The target is an Ig-like domain-containing protein from a fish of the group Percomorphaceae. The site in question spans several strands, the neighboring loops and a short stretch of helix, and it mixes charged side chains with nonpolar ones.

Target sequence: MAAPGDDVILPCQLEPREDVRDKTVEWSKPDLKPDPSDRLSRVGYVHLYRDKQEVPDMKIPAYAQRTALFTDALKEGNISLKIVNVTLADTGRYRCYVPKLDCYSIVELVVGDDALRK

The binder is a nanobody, numbered sequentially along its chain rather than by an antibody scheme.

Starting sequence: QVQLVESGGGLAKPGGSLRLSCVATGTIDRIADVGWYRQAPGKDRELVAEIRDSGSLNYADSVKGRFTISRDDAKNAVYLQMSDLKSEDTAVYYCNIEVLLYLDGYRSFRNYWGQGTRVTVSS

Folding the sequences together gives this model.
Amino acid sequence: MAAPGDDVILPCQLEPREDVRDKTVEWSKPDLKPDPSDRLSRVGYVHLYRDKQEVPDMKIPAYAQRTALFTDALKEGNISLKIVNVTLADTGRYRCYVPKLDCYSIVELVVGDDALRK
Amino acid sequence: QVQLVESGGGLAKPGGSLRLSCVATGTIDRIADVGWYRQAPGKDRELVAEIRDSGSLNYADSVKGRFTISRDDAKNAVYLQMSDLKSEDTAVYYCNIEVLLYLDGYRSFRNYWGQGTRVTVSS
């Protein structure tokens, strides 16, 4: 569990370790659905890494400038995601995915006000 | 659903030529990165040639000047022209085609691999 305003790391480590610096890495929210009143609407990425850099123009706007991979760790297959300044709206399931390798994991983030539970 | 059909492999003599083809079929919004890989017996699969979505071309050093990758987006096809073949080019060749799909409102890149086509170069 994280508190609003925290920076968090969503862990994702490929097994076996594999260099992904030249591959596409996708972070998404698998439960997020398009606007039911506009079926042509597309849900973007939480984070997209492609061509050795972040691709920000395909991101969900709420995650703009709030996410990063650990670039030095990509050579070892560590595709963990940092999300800065989390809010209650960031709660949910996240999917890390490497299309070339067809592998993924699901990571759940819970953001809550722990002071109210006390 | 996307399927890749590879063709053009077979036997060649040293100094000979072959042309590999790979055609993607199915519902495809857009083709992005494309490439050819090979795997010789007892070795890991290695990149031979690729065209990135950006337009960048990459070739393995061992094939530079001998092989040429090309694409035809109208046919969803990727080709590898292999010239001046050597015994060390003997391998199973795989195409990989990356597509951008919009499924259930979600966008995602998906990579598809061909079944492999065998190239044997023997004297």

All structures and binding effects described here are predicted by computation, not measured in a laboratory. Each variant is built on the running best and compared with it.

## Variant 1: F109D/R110M

In silico, the F109D/R110M variant's affinity falls far below that of the starting design. In CDR3, F109 originally lies against target L48, R50 and P99, and R110 against target Y97. The variant cannot be placed reliably, so its contacts are unknown. Putting a carboxylate among largely nonpolar neighbors is a plausible cost, although R110M may also contribute.

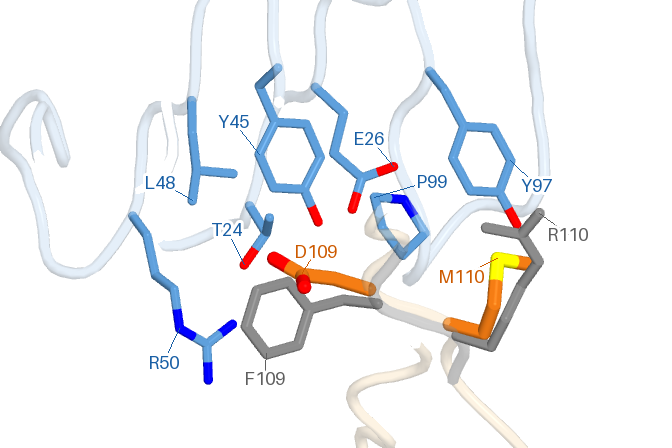
F109D/R110M laid onto the earlier pose, with old side chains in gray, new ones in orange, and target residues, including L48, R50, Y97 and P99, in blue. Only one of the repeated predictions is pictured each time, with dashes for its possible hydrogen bonds; the discussion ignores those that don't recur across predictions.

## Variant 2: R107P

R107P may render the binder more potent, and this predicted gain is carried forward. The CDR3 arginine rests on target Y45 and M58. Proline instead fits along target V43, G44 and Y45, with a backbone hydrogen bond to Y45, while binder Y106 gains hydrogen bonds to the target backbone. Proline restricts backbone rotation, so it may hold the loop in a suitable shape.

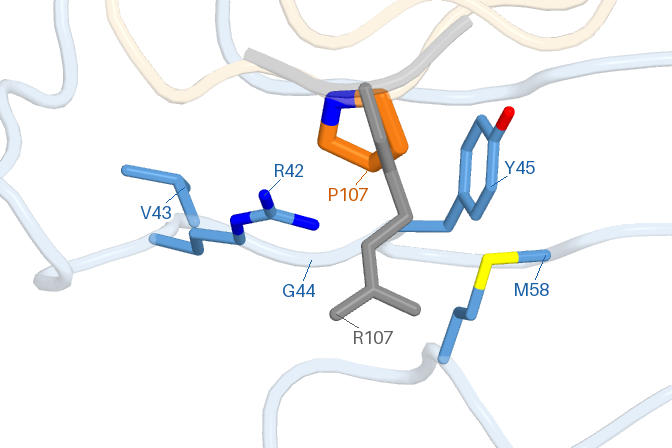
R107P beside target V43, G44, Y45 and M58.

## Variant 3: R52S/L100N

With R52S/L100N, the binder is expected to bind much less tightly. R52 in CDR2 forms a salt bridge with target D51 and a hydrogen bond to the backbone of target D22, while L100 in CDR3 touches target M58. Neither replacement keeps a stable contact, and either loss could matter.

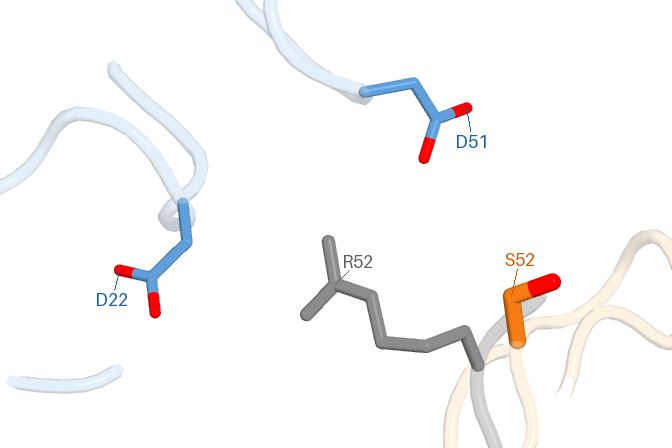
R52S near target D22 and D51.

## Variant 4: N96Q/P107V/R110Y

In simulations of the complex, N96Q/P107V/R110Y is predicted to bind far less favorably than the running best. These CDR3 substitutions alter the hydrogen bond from N96 to target K100, the fit of P107 along target V43 to Y45, and the contact of R110 with target Y97. No dependable pose emerges to show which is responsible.

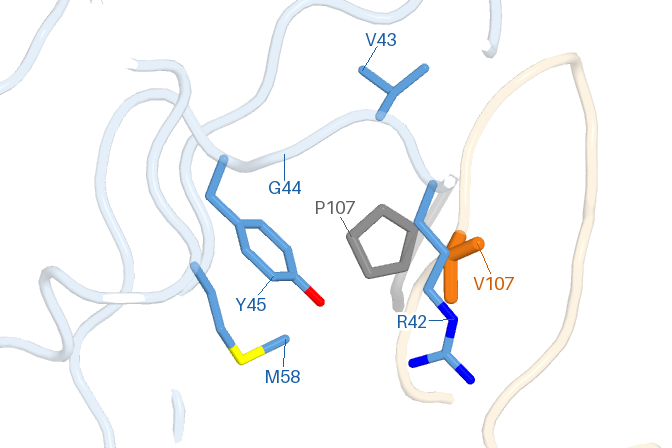
P107V with target V43, G44 and Y45.

## Variant 5: V34M/S56R

For V34M/S56R, the prediction is tighter binding, making it the new running best. Position 34 in CDR1 makes no lasting target contact as either residue. In CDR2, S56 also makes none, whereas arginine just reaches target D51. A positive charge should suit that acidic neighbor, but so faint a contact does not settle the cause.

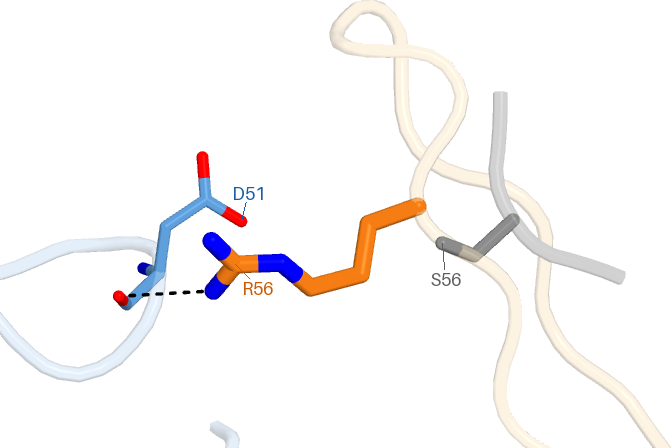
S56R near target D51.

## Variant 6: R52K/Y102N

In silico, R52K/Y102N improves affinity, and both substitutions are kept. Lysine preserves the hydrogen bond to the backbone of target D22. It touches target D51 without the former salt bridge, but sheds arginine's close approach to the positive target R50. In CDR3, N102 adds a hydrogen bond to target R42, which tyrosine only leaned on. Less repulsion and better polar pairing could both help.

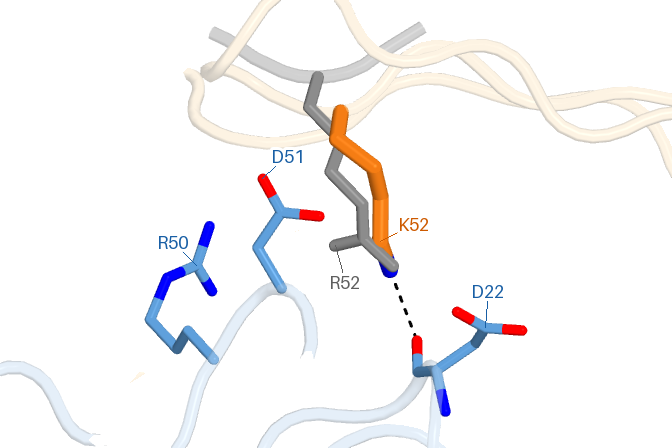
R52K among target D22, R50 and D51.

## Variant 7: F109G

F109G is predicted to render the binder far less potent. Glycine keeps the backbone hydrogen bond to target E26 but gives up the ring's packing against target T24, L48, R50, M58 and P99. This substitution stands alone, so it points directly to the phenylalanine side chain as an anchor.

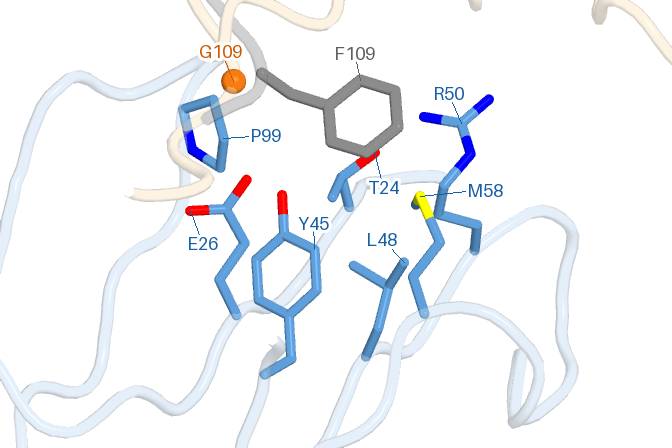
F109G with target T24, E26, L48, R50, M58 and P99.

## Variant 8: E98L/F109W

With E98L/F109W, binding is expected to be much weaker. In CDR3, E98 hydrogen-bonds to target T24 and pairs with target R50, and leucine can do neither. Tryptophan may also be too bulky for the space F109 fills. Both ideas remain inferences, since the variant's placement is uncertain.

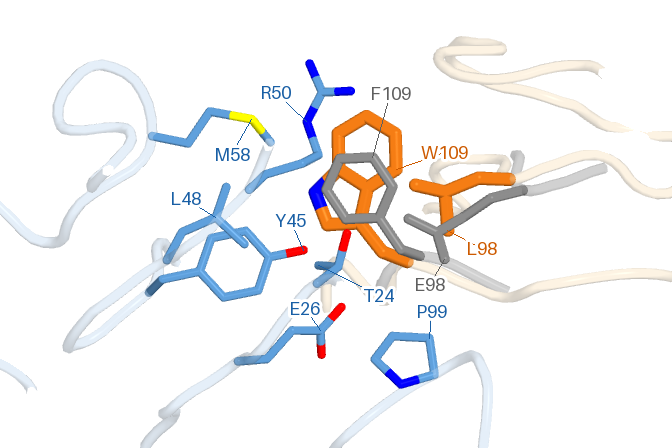
E98L/F109W with target T24, L48, R50 and P99.

## Variant 9: N96Q/P107V/R110K

As modelled with the target, N96Q/P107V/R110K binds far less favorably than the running best. Q96 touches target K100 without asparagine's hydrogen bond. V107 still meets target Y45 but loses the backbone hydrogen bond and the contact with target V43. K110 gives up a marginal contact with target Y97. Variant 4 shares N96Q/P107V, which casts suspicion on that pair without separating the two.

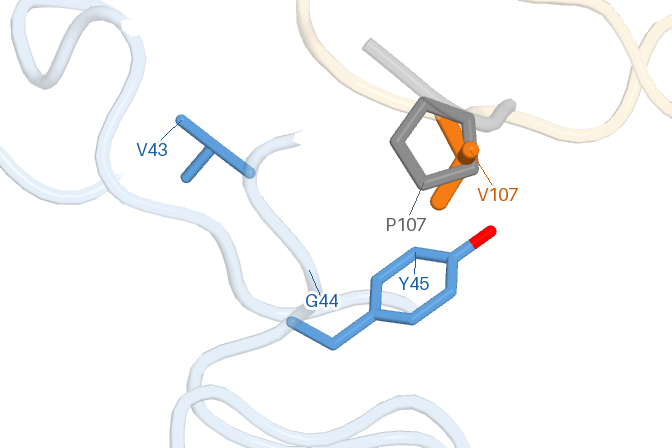
P107V beside target V43, G44 and Y45.

## Variant 10: S108R/F109S

The prediction for S108R/F109S is much looser binding. S108 in CDR3 hydrogen-bonds to target E26, whereas arginine only grazes it despite the opposite charge. S109 hydrogen-bonds to target E26 and R50 but keeps only P99 of the ring's packing partners. New polar bonds apparently cannot make up for what is lost.

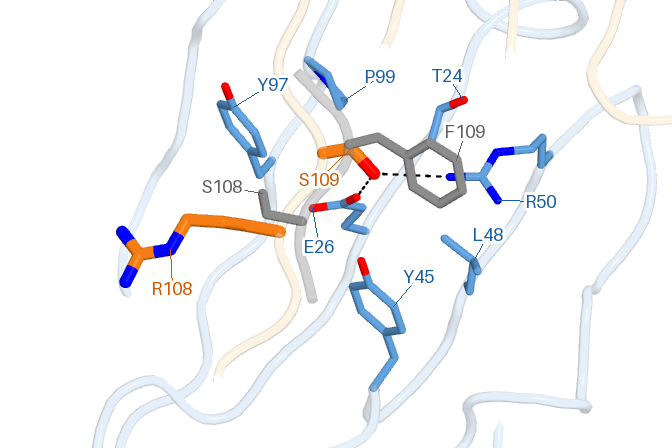
S108R/F109S with target E26, Y45, L48, R50 and P99.

## Variant 11: L100M/F109L

In silico, the L100M/F109L variant's affinity declines steeply. L100 originally contacts target M58 and F109 fills the adjoining patch, but the variant yields no trustworthy pose. Both replacements are nonpolar, which suggests that shape matters here as well as hydrophobicity.

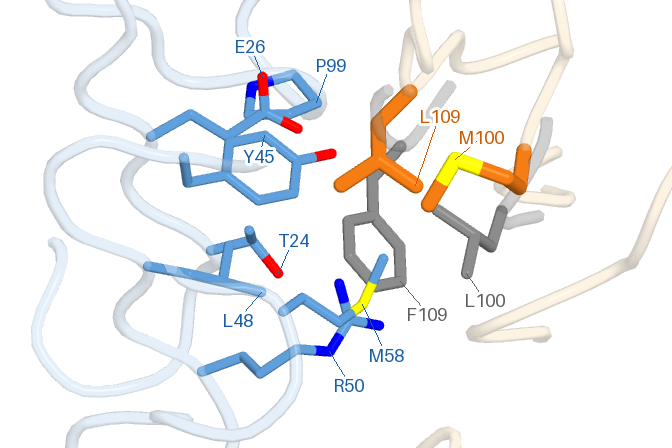
L100M/F109L with target L48, R50, M58 and P99.

## Variant 12: E98Q/L100F

E98Q/L100F is predicted to leave the binder about equally potent, and it is not adopted. Q98 keeps the hydrogen bond to target T24 and replaces the salt bridge to target R50 with a hydrogen bond. F100 meets target M58 as leucine does. Position 98 therefore seems able to do without its charge if it still bonds to both partners.

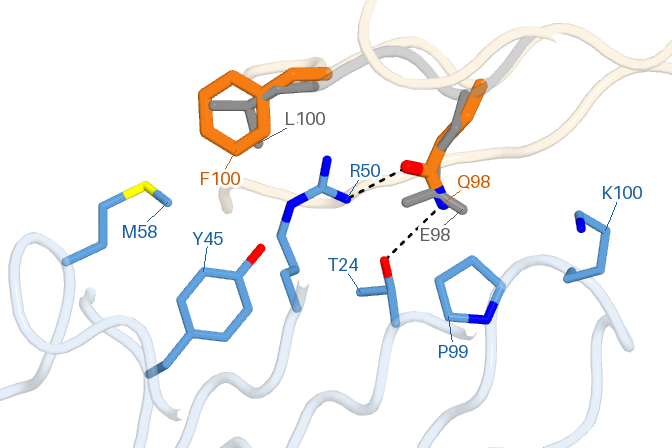
E98Q/L100F with target T24, R50 and M58.

## Variant 13: I31L/D53E/Y106N

With I31L/D53E/Y106N, the binder is expected to bind more tightly, and all three are carried forward. Position 31 in CDR1 has no persistent target contact before or after, and E53 in CDR2 retains the salt bridge to target R50. In CDR3, N106 keeps tyrosine's contact with target V43 but loses those with target L32 and P34. The contacts do not explain the gain.

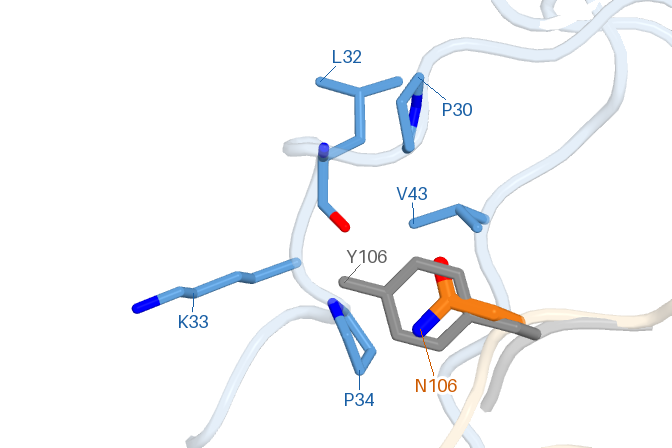
Y106N near target L32, P34 and V43.

## Variant 14: D33E/P107R

In simulations, D33E/P107R is predicted to bind less favorably than the running best. Lengthening the CDR1 acid switches its salt bridge from target R50 to target K100. R107 keeps the backbone hydrogen bond to target Y45 but trades V43 for M58 and the like-charged R42. The result agrees with the preference for proline in variant 2, though D33E may share the cost.

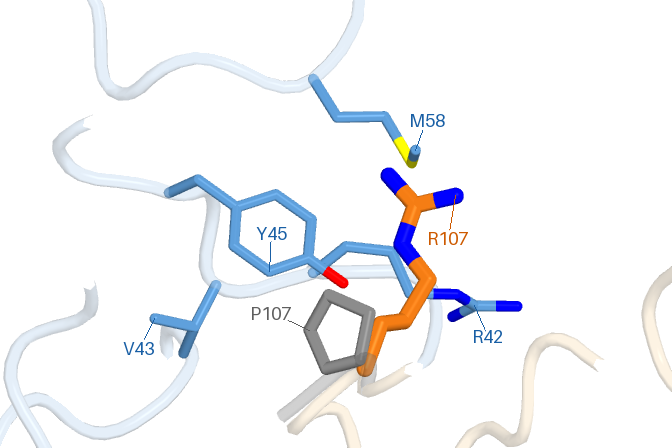
P107R with target R42, V43, Y45 and M58.

## Variant 15: N96D/S108I

For N96D/S108I, predicted binding is on par with the running best, which stays unchanged. D96 adds a salt bridge to the existing contact with target K100. I108 exchanges serine's hydrogen bond to target E26 for packing against target Y97. The two effects may cancel, or each may be small.

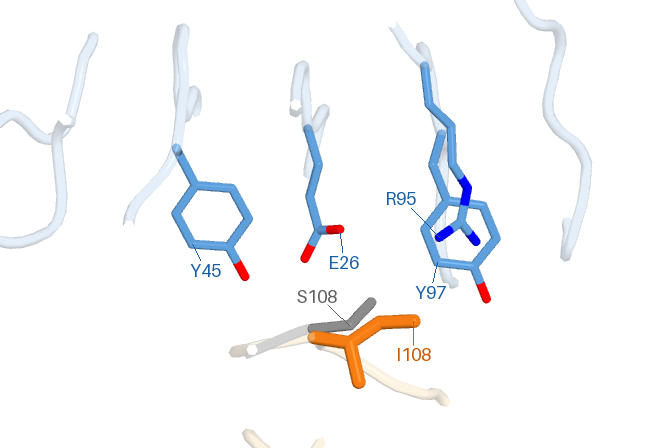
S108I with target E26, Y45, R95 and Y97.

## Variant 16: E50K/L100P

In silico, affinity drops sharply with E50K/L100P. Binder E50 in CDR2 pairs with target K100, although it also lies near the acidic target D22. Lysine would turn that pairing into repulsion, while proline could distort CDR3 where L100 meets target M58. The complex is too uncertain to distinguish these explanations.

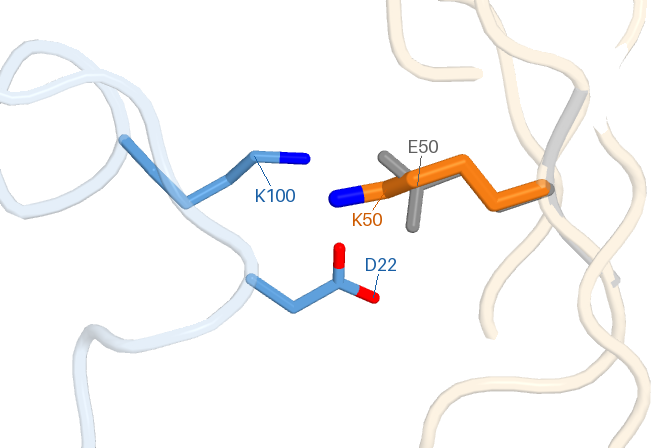
E50K laid onto the earlier pose, with target D22 and K100.

## Variant 17: D33P/L100N/R110Y

D33P/L100N/R110Y is predicted to render the binder far less potent. P33 loses the salt bridge to target R50, and the binder settles in a different pose. N100 leaves target M58 to hydrogen-bond with target Y97, while Y110 moves from Y97 to target L40, S41 and R42. These new contacts probably reflect the displacement more than any local improvement.

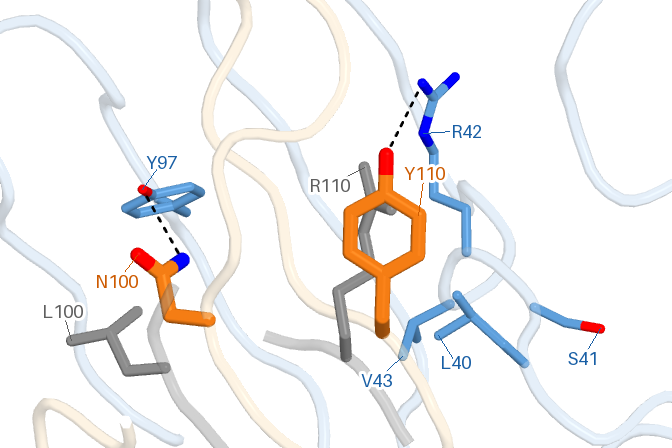
L100N/R110Y with the old binder laid onto the new pose, near target L40, S41, R42 and Y97.

## Variant 18: K52Y/G105V

With K52Y/G105V, the binder is expected to bind about as tightly, and the running best is retained. Binder Y52 rests on target D22 in place of lysine's salt bridge and hydrogen bond. V105 in CDR3 keeps glycine's main-chain hydrogen bond with target V43, an interaction that needs no particular side chain. Added packing may offset the lost polar bonds.

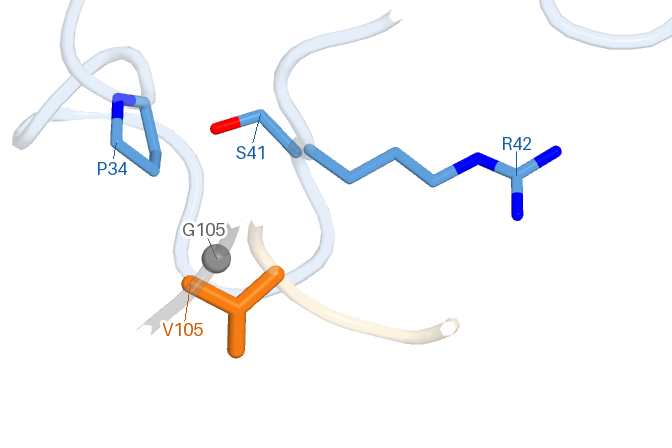
G105V near target P34, S41 and R42.

## The overall best and the target's preferences

Variant 13 is the overall best and is predicted to bind far better than the start, with a confidently modelled interface. It carries I31L/V34M/R52K/D53E/S56R/Y102N/Y106N/R107P.

Final sequence: QVQLVESGGGLAKPGGSLRLSCVATGTIDRLADMGWYRQAPGKDRELVAEIKESGRLNYADSVKGRFTISRDDAKNAVYLQMSDLKSEDTAVYYCNIEVLLNLDGNPSFRNYWGQGTRVTVSS

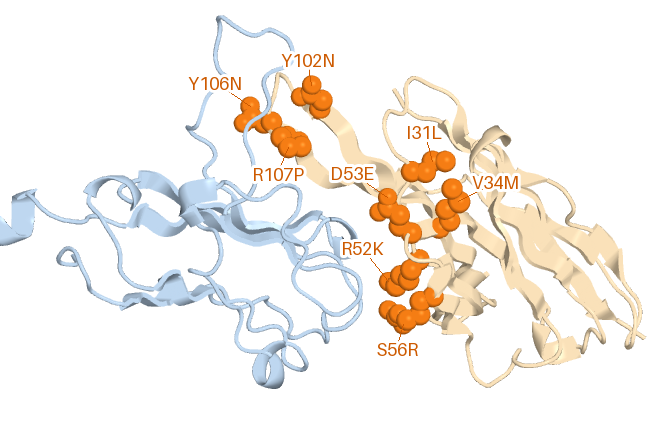
The final complex, with the target in pale blue, the binder in pale orange, and side chains that differ from the start as orange spheres.

The predictions favor a CDR3 anchored by phenylalanine at 109, against target T24, L48, R50 and P99. Every variant that replaces it fares far worse, although only glycine is tested alone. They also favor proline at 107, within a stretch whose backbone bonds to target V43 and Y45. Leucine or phenylalanine at 100 suits target M58.

Around this core, the favored design matches the target's charges. Binder D33, E53 and E98 pair with target R50, though glutamine appears acceptable at 98. Binder Y37 and E50 engage target K100, and binder K52 and R56 face the acidic patch of target D22 and D51. Positions 52, 96, 105 and 108 accept some alternatives in the pairs tested.

The clearest thing to avoid is losing the F109 ring. On the less direct evidence of combined substitutions, the predictions also disfavor replacing P107, making position 100 polar, removing the acids at 33 and 50, and leaving position 98 unable to hydrogen-bond.